# Nanobody replacements at a strand and helix of dephospho-CoA kinase

The nanobody covers a surface of GTP-dependent dephospho-CoA kinase formed by a β-strand, a neighboring helix and the loop that follows it. The strand mixes lysines with aliphatic side chains, while the helix presents two glutamates and a tyrosine. All structures and binding outcomes here are predictions, with no measurements behind them.

Target sequence: MLVLPEELREKLKKPFGKVYKTLPDIDGDIVTVGDIVTKTAIENNIIPKLSIFDLKTRRNIPVKINHVFKKVIKVKNPPGCISDEAIESIKYLSTINDRNIALLVDGEEDLLALIVIKYFPIGTYVLYGQPDEGIVVLKINKKLKQEIEEILKQFKKI

Starting nanobody: QVQLVESGGGLVQPGGSLRLSCAASGSNIGDLPMGWYRQAPGKQRELVAHILTARLIRYADSVKGRFTISRDNAKNTVYLQMNSLKPEDTAVYYCNELLWFDANEIVPLVGEKQSWGQGTQVTVSS

Predicted structure:
Amino acid sequence: MLVLPEELREKLKKPFGKVYKTLPDIDGDIVTVGDIVTKTAIENNIIPKLSIFDLKTRRNIPVKINHVFKKVIKVKNPPGCISDEAIESIKYLSTINDRNIALLVDGEEDLLALIVIKYFPIGTYVLYGQPDEGIVVLKINKKLKQEIEEILKQFKKI
Amino acid sequence: QVQLVESGGGLVQPGGSLRLSCAASGSNIGDLPMGWYRQAPGKQRELVAHILTARLIRYADSVKGRFTISRDNAKNTVYLQMNSLKPEDTAVYYCNELLWFDANEIVPLVGEKQSWGQGTQVTVSS
């Protein structure tokens, strides 16, 4: 399990991509991280390859997204952490050709964007919410993967 | 569409072992969460083990420590090694893909839309 050190919190508040008020046109595979950005994508007729969002102690599928995923994988990810099962699931999902898959997180999902950037192919788009500012859209590239690796090395391994 | 064929069942004495195979054709099984189910006479079908990766495997409490699920993606096959078999393990065993995989527990995700194979009969009797 990786634990976010307190000194990294401010660094991770800076967005890793451009911030939009509304979704731009995106040509390519999309991974969404967060309830709101996932709902926004689906409402705009965008079906992500992978949607990562939290399960707020409700039963199996959050009703407020109103969408049928092809497959669902559920993992635990404690707040401020990146769990081994979340890493293993994202790594696996990065290798398959399927789309319209949900990764339901019991806990917090926001740090999992770092794992998506690490393992998903260059050219994949990652969308996540920036509180009070909009939606961050990034396109995975080699420089970003290197930056994320350096950030992950600073996490405490337990 | 994935076609799944179960094999390896048989008659064994209590304490015995069997290895079940689930051979897939038509699609690559490595892209699918997979599970073994069983159905005893007069009972509902239940999920006993499921696998996403070699590190993400879960078992029902009734079989934990005795059964081992594995997959060989090169052979497009899922296995169930059953050790220390008991009379209550008597059932027809089926494999299938999962539409819902929980990394922490076996959840009976019934209502899977996939067709079921003929299964393979396991009988544990003195």

Residues are numbered sequentially along each chain, not by an antibody scheme. At the start, the binder's CDR3 forms backbone hydrogen bonds with target V72 and K74, CDR2 lies against target E85, E88 and Y92, and CDR1 reaches target Y92 and I96. Each variant is built on the best design so far and compared with it.

## CDR1 and CDR3 at the edges of the site

According to the prediction, G30→W makes the binder no better or worse at holding the target. Glycine and tryptophan alike only graze target Y92 from this CDR1 position, so the large ring adds little. G30 stays.

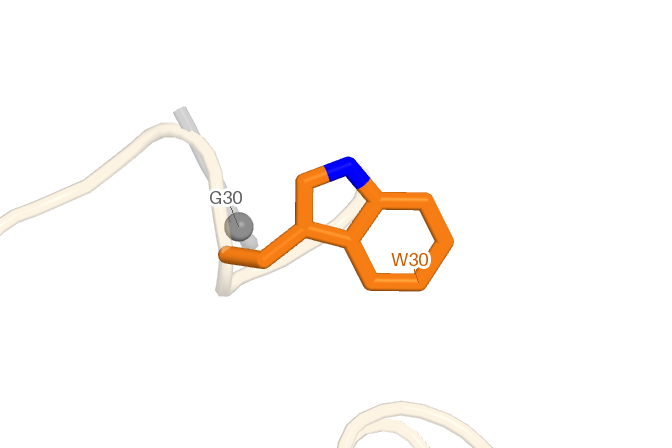
G30→W is shown with the old side chain in gray and the new in orange; target residues, blue in close-ups, are too distant to appear here. Each close-up shows one of several predicted models, with close polar atoms joined by dashes; the discussion ignores those that don't recur across predictions.

With W100→S, the modelled binder appears to bind about as tightly. In CDR3, W100 rests against target I61, V72 and L104, whereas serine touches only V72 and hydrogen-bonds to its backbone. The pose shifts: binder P33 moves from target K71 to Y92, and binder D31 loses target Y92 and I96. Gains and losses may cancel, and the replacement is not kept.

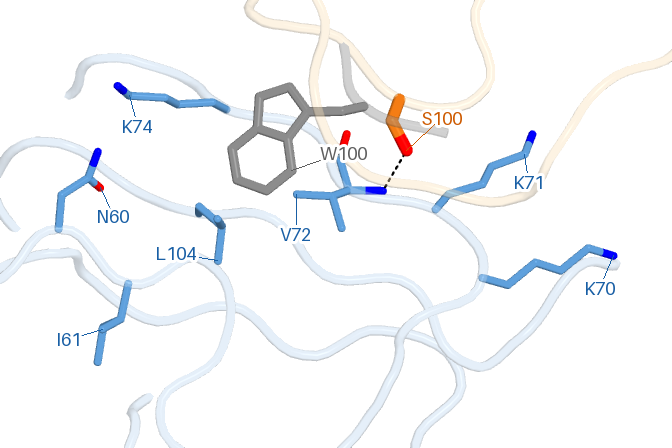
W100→S is shown with nearby target residues, including I61, V72 and L104.

The predicted effect of W100→F on binding is strongly negative. Tryptophan's contacts with target I61, V72 and L104 give way to a complex that cannot be placed reliably. Phenylalanine lacks the hydrogen-bonding group that both tryptophan and serine offer, which may matter here. W100 stays.

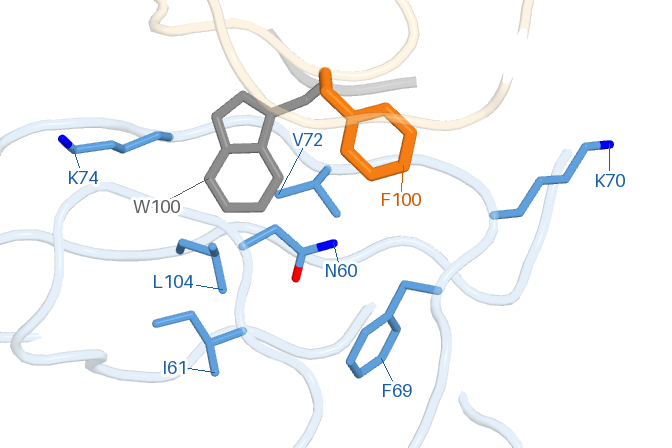
W100→F is shown among target residues including I61, V72, K74 and L104.

## The helix face and the strand edge

The expected effect on affinity of R55→G is severely detrimental. R55 in CDR2 lies against target E88, and the glycine variant has no dependable pose. Removing a positive side chain beside an acidic helix, or loosening the loop backbone, could be responsible. Arginine is retained.

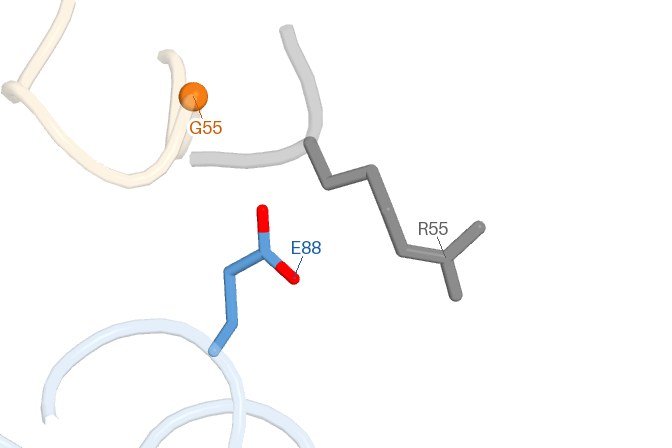
R55→G is overlaid on the earlier design's pose beside target E88.

Carrying F101→W, the binder is predicted to bind far worse than the best design so far. F101 pairs its backbone with target V72 and K74 and sets its ring against I73. With tryptophan, the binding mode becomes uncertain, perhaps because the larger ring cannot fit without disturbing that pairing. F101 stays.

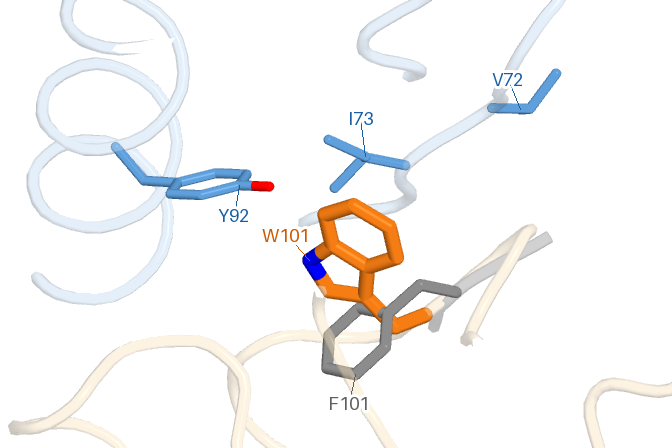
F101→W is shown with target V72, I73 and Y92.

The computed effect of L56→V, judged against the best design so far, is a large reduction in binding. L56 in CDR2 rests on target E85 and E88, and valine yields no trustworthy complex. Its shorter, β-branched side chain may fail to reach the glutamates' aliphatic stems. Leucine remains.

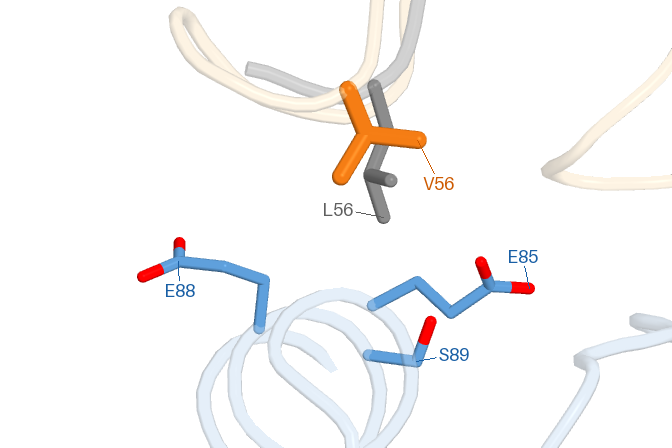
L56→V is shown with target E85, E88 and S89.

According to the prediction, W100→Y makes the binder better at holding the target. Tyrosine keeps the contact with target V72, gives up I61 and L104, and gains K74. A ring with a polar tip plausibly suits this mixed valine and lysine surface, consistent with serine being tolerated and phenylalanine faring badly. No hydrogen bond from the hydroxyl to the target is seen, however, so the explanation is tentative. Y100 is carried forward.

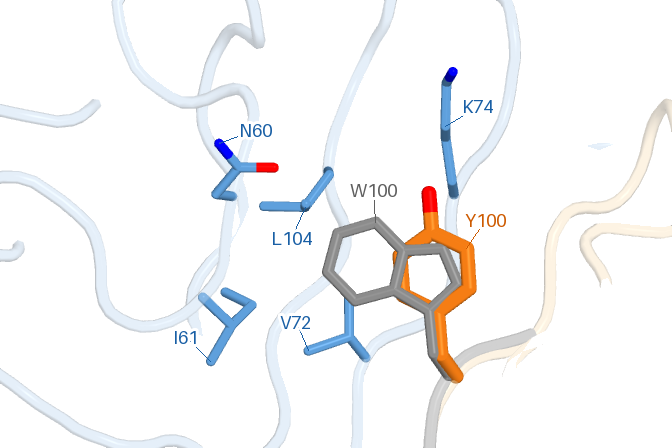
W100→Y is shown with target N60, I61, V72, K74 and L104.

## The helix and its adjoining loop

With D31→Q, the modelled binder appears to bind more tightly. Glutamine preserves the backbone hydrogen bond to target Y92 and the contact with I96, and adds hydrogen bonds to the target backbone at T95 and N97. Its longer side chain ends in an amide that can donate such bonds, unlike aspartate, which probably explains the gain. Binder L56 also picks up target S89. Q31 is carried forward.

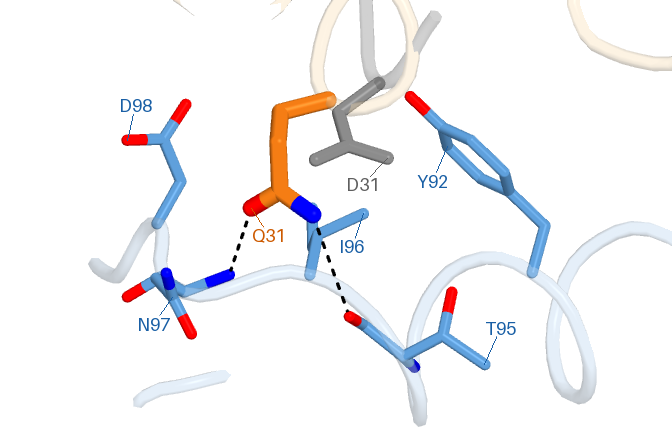
D31→Q is shown with target Y92, T95, I96, N97 and D98.

The computed effect of T53→K on binding is strongly negative. T53 in CDR2 hydrogen-bonds to target E88 and nestles against E88 and Y92. Although lysine would complement the glutamate's charge, the variant finds no reliable placement, suggesting that the space suits a short polar residue. T53 stays.

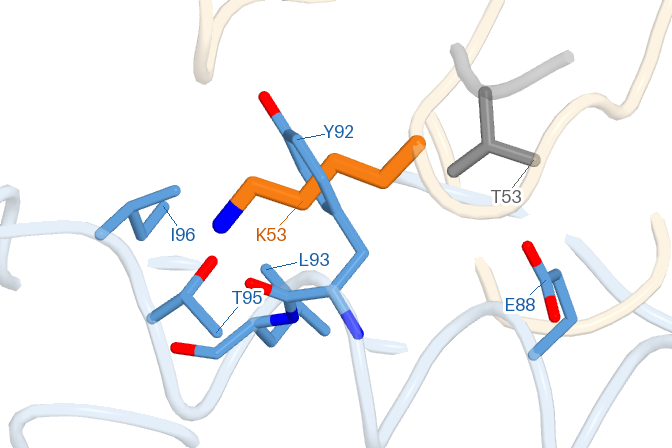
T53→K is overlaid on the earlier design's pose near target residues including E88 and Y92.

For N28→S, essentially no effect on affinity is expected. Neither side chain makes a lasting contact with the target from this part of CDR1, and N28 is retained.

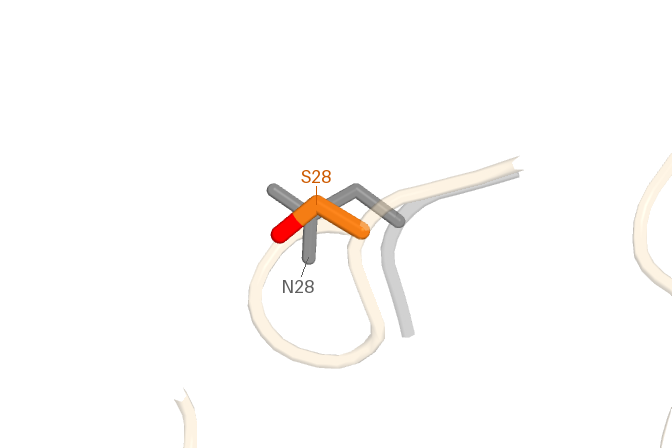
N28→S is shown with no target residue near enough to be drawn.

Carrying G30→W, now alongside Q31 and Y100, the binder is predicted to bind better than the best design so far. G30 only brushes target Y92 and I96, whereas W30 forms a backbone hydrogen bond to Y92, and binder Q31 gains contact with target N97. Tryptophan may therefore act by shaping the loop. Its earlier neutral result suggests a dependence on Q31, Y100 or both. W30 is carried forward.

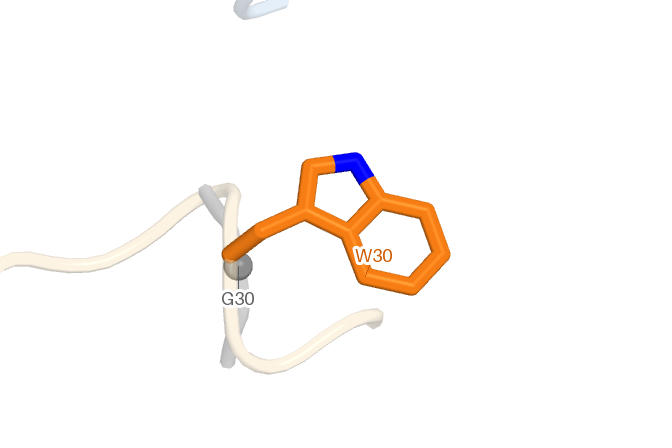
G30→W is shown with no target residue within drawing distance.

The predicted effect of L56→H, relative to the best design so far, is a large reduction in binding. Leucine now touches target E85, E88 and S89, while histidine leaves the pose unresolved. A flat, polar ring may fit this patch poorly, and L56 stays.

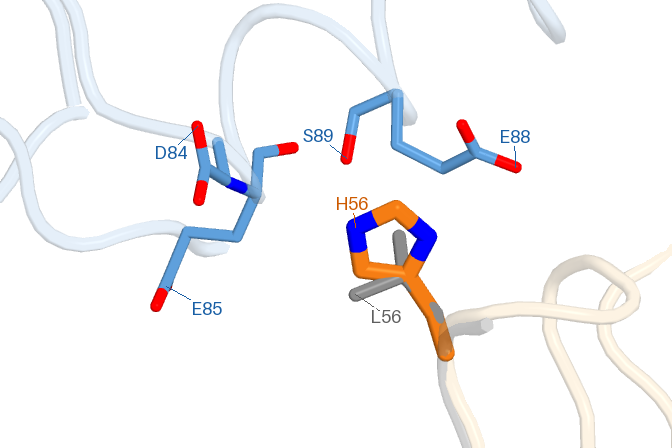
L56→H is overlaid on the earlier design's pose with target D84, E85, E88 and S89.

## Across the strand and helix

According to the prediction, L32→A leaves the binder about as good at holding the target. The backbone hydrogen bond to target Y92 survives, so it apparently does not require leucine. Alanine also touches target K71, while binder L56 loses target S89. The replacement is not adopted.

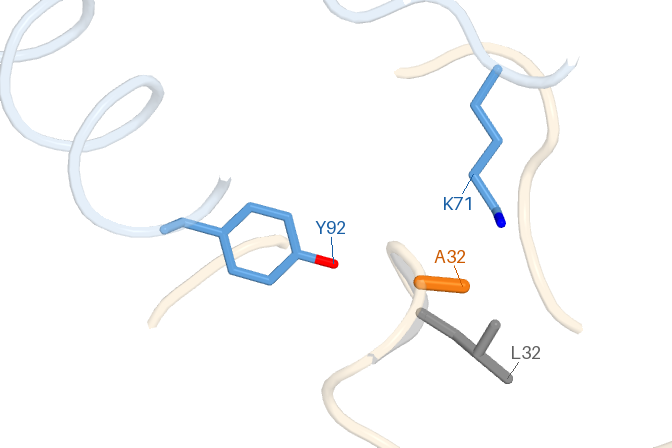
L32→A is shown with target K71 and Y92.

With L52→Y, the modelled binder appears to bind much less tightly. L52 in CDR2 bridges target I73 on the strand and Y92 on the helix. Tyrosine keeps both and adds target S89, but binder L56 loses S89 and binder Q31 loses its hydrogen bond to the backbone of target N97. The extra bulk may displace these neighbors. L52 stays.

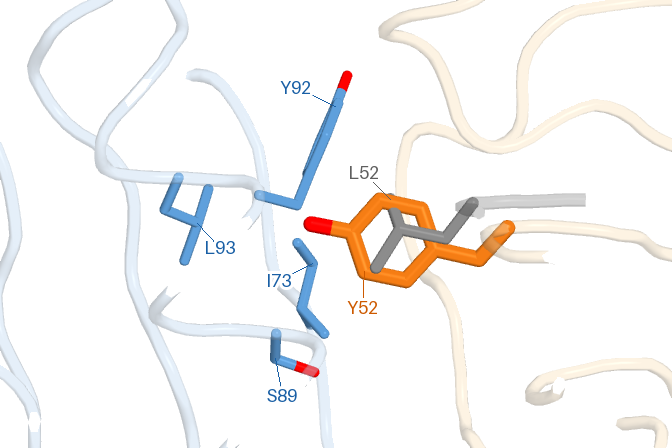
L52→Y is shown with target I73, S89, Y92 and L93.

The predicted effect of E97→Y on binding is negative. Binder E97 in CDR3 forms a salt bridge with target K71, whereas tyrosine makes no persistent contact. A new contact between binder W30 and target I96 seems insufficient to offset the lost charge pair. E97 remains.

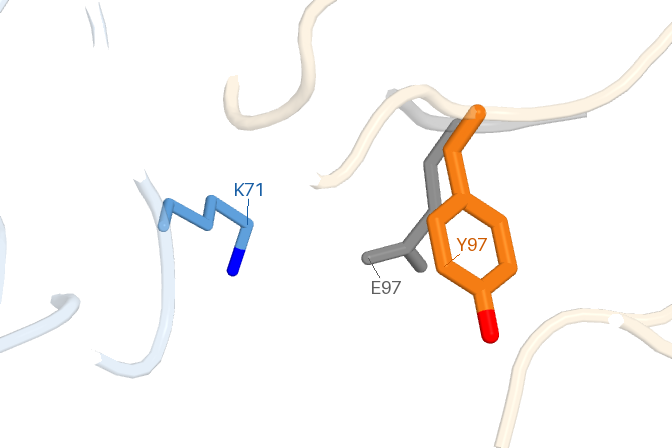
E97→Y is shown with target K71.

The expected effect on affinity of L56→E is severely detrimental. Leucine's seat on target E85, E88 and S89 gives way to an uncertain pose. Repulsion from the glutamates is plausible, though the valine and histidine results suggest that losing leucine's shape is itself costly. L56 is retained.

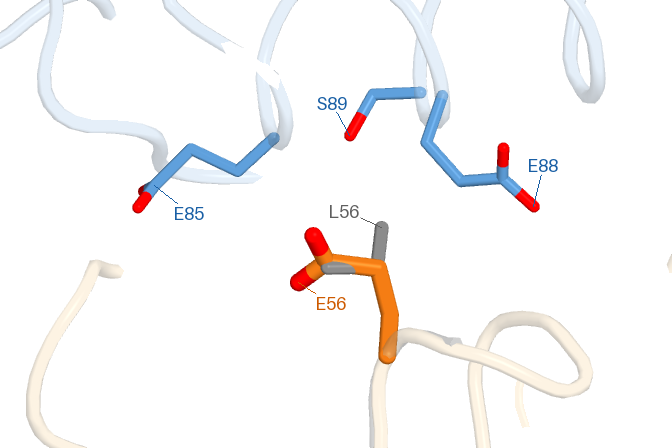
L56→E is overlaid on the earlier design's pose with target E85, E88 and S89.

## The whole interface

The best design overall carries G30→W + D31→Q + W100→Y. It is predicted to bind far better than the starting nanobody, and its interface is modelled with confidence.

Final nanobody: QVQLVESGGGLVQPGGSLRLSCAASGSNIWQLPMGWYRQAPGKQRELVAHILTARLIRYADSVKGRFTISRDNAKNTVYLQMNSLKPEDTAVYYCNELLYFDANEIVPLVGEKQSWGQGTQVTVSS

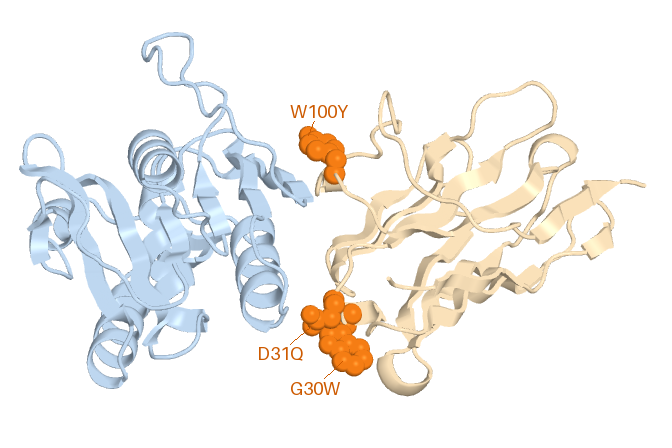
The final complex is shown with the target in pale blue, the binder in pale orange and the side chains from G30→W + D31→Q + W100→Y as orange spheres.

Along the target strand, the predictions favor backbone pairing of binder L99, F101 and A103 with target V72 and K74, supported by phenylalanine at binder position 101, tyrosine at 100 and an acidic residue at 97 opposite target K71. Against the helix, they favor leucines at binder positions 52 and 56, a compact hydrogen-bonding threonine at 53 and arginine at 55. In CDR1, they favor glutamine at 31 to reach the target loop's backbone and, with Q31 and Y100 present, tryptophan at 30, while positions 28 and 32 tolerate the smaller residues tried. They disfavor added bulk at binder positions 52, 53 and 101, glycine at 55, valine, histidine or glutamate at 56, phenylalanine at 100, and loss of the salt bridge at 97.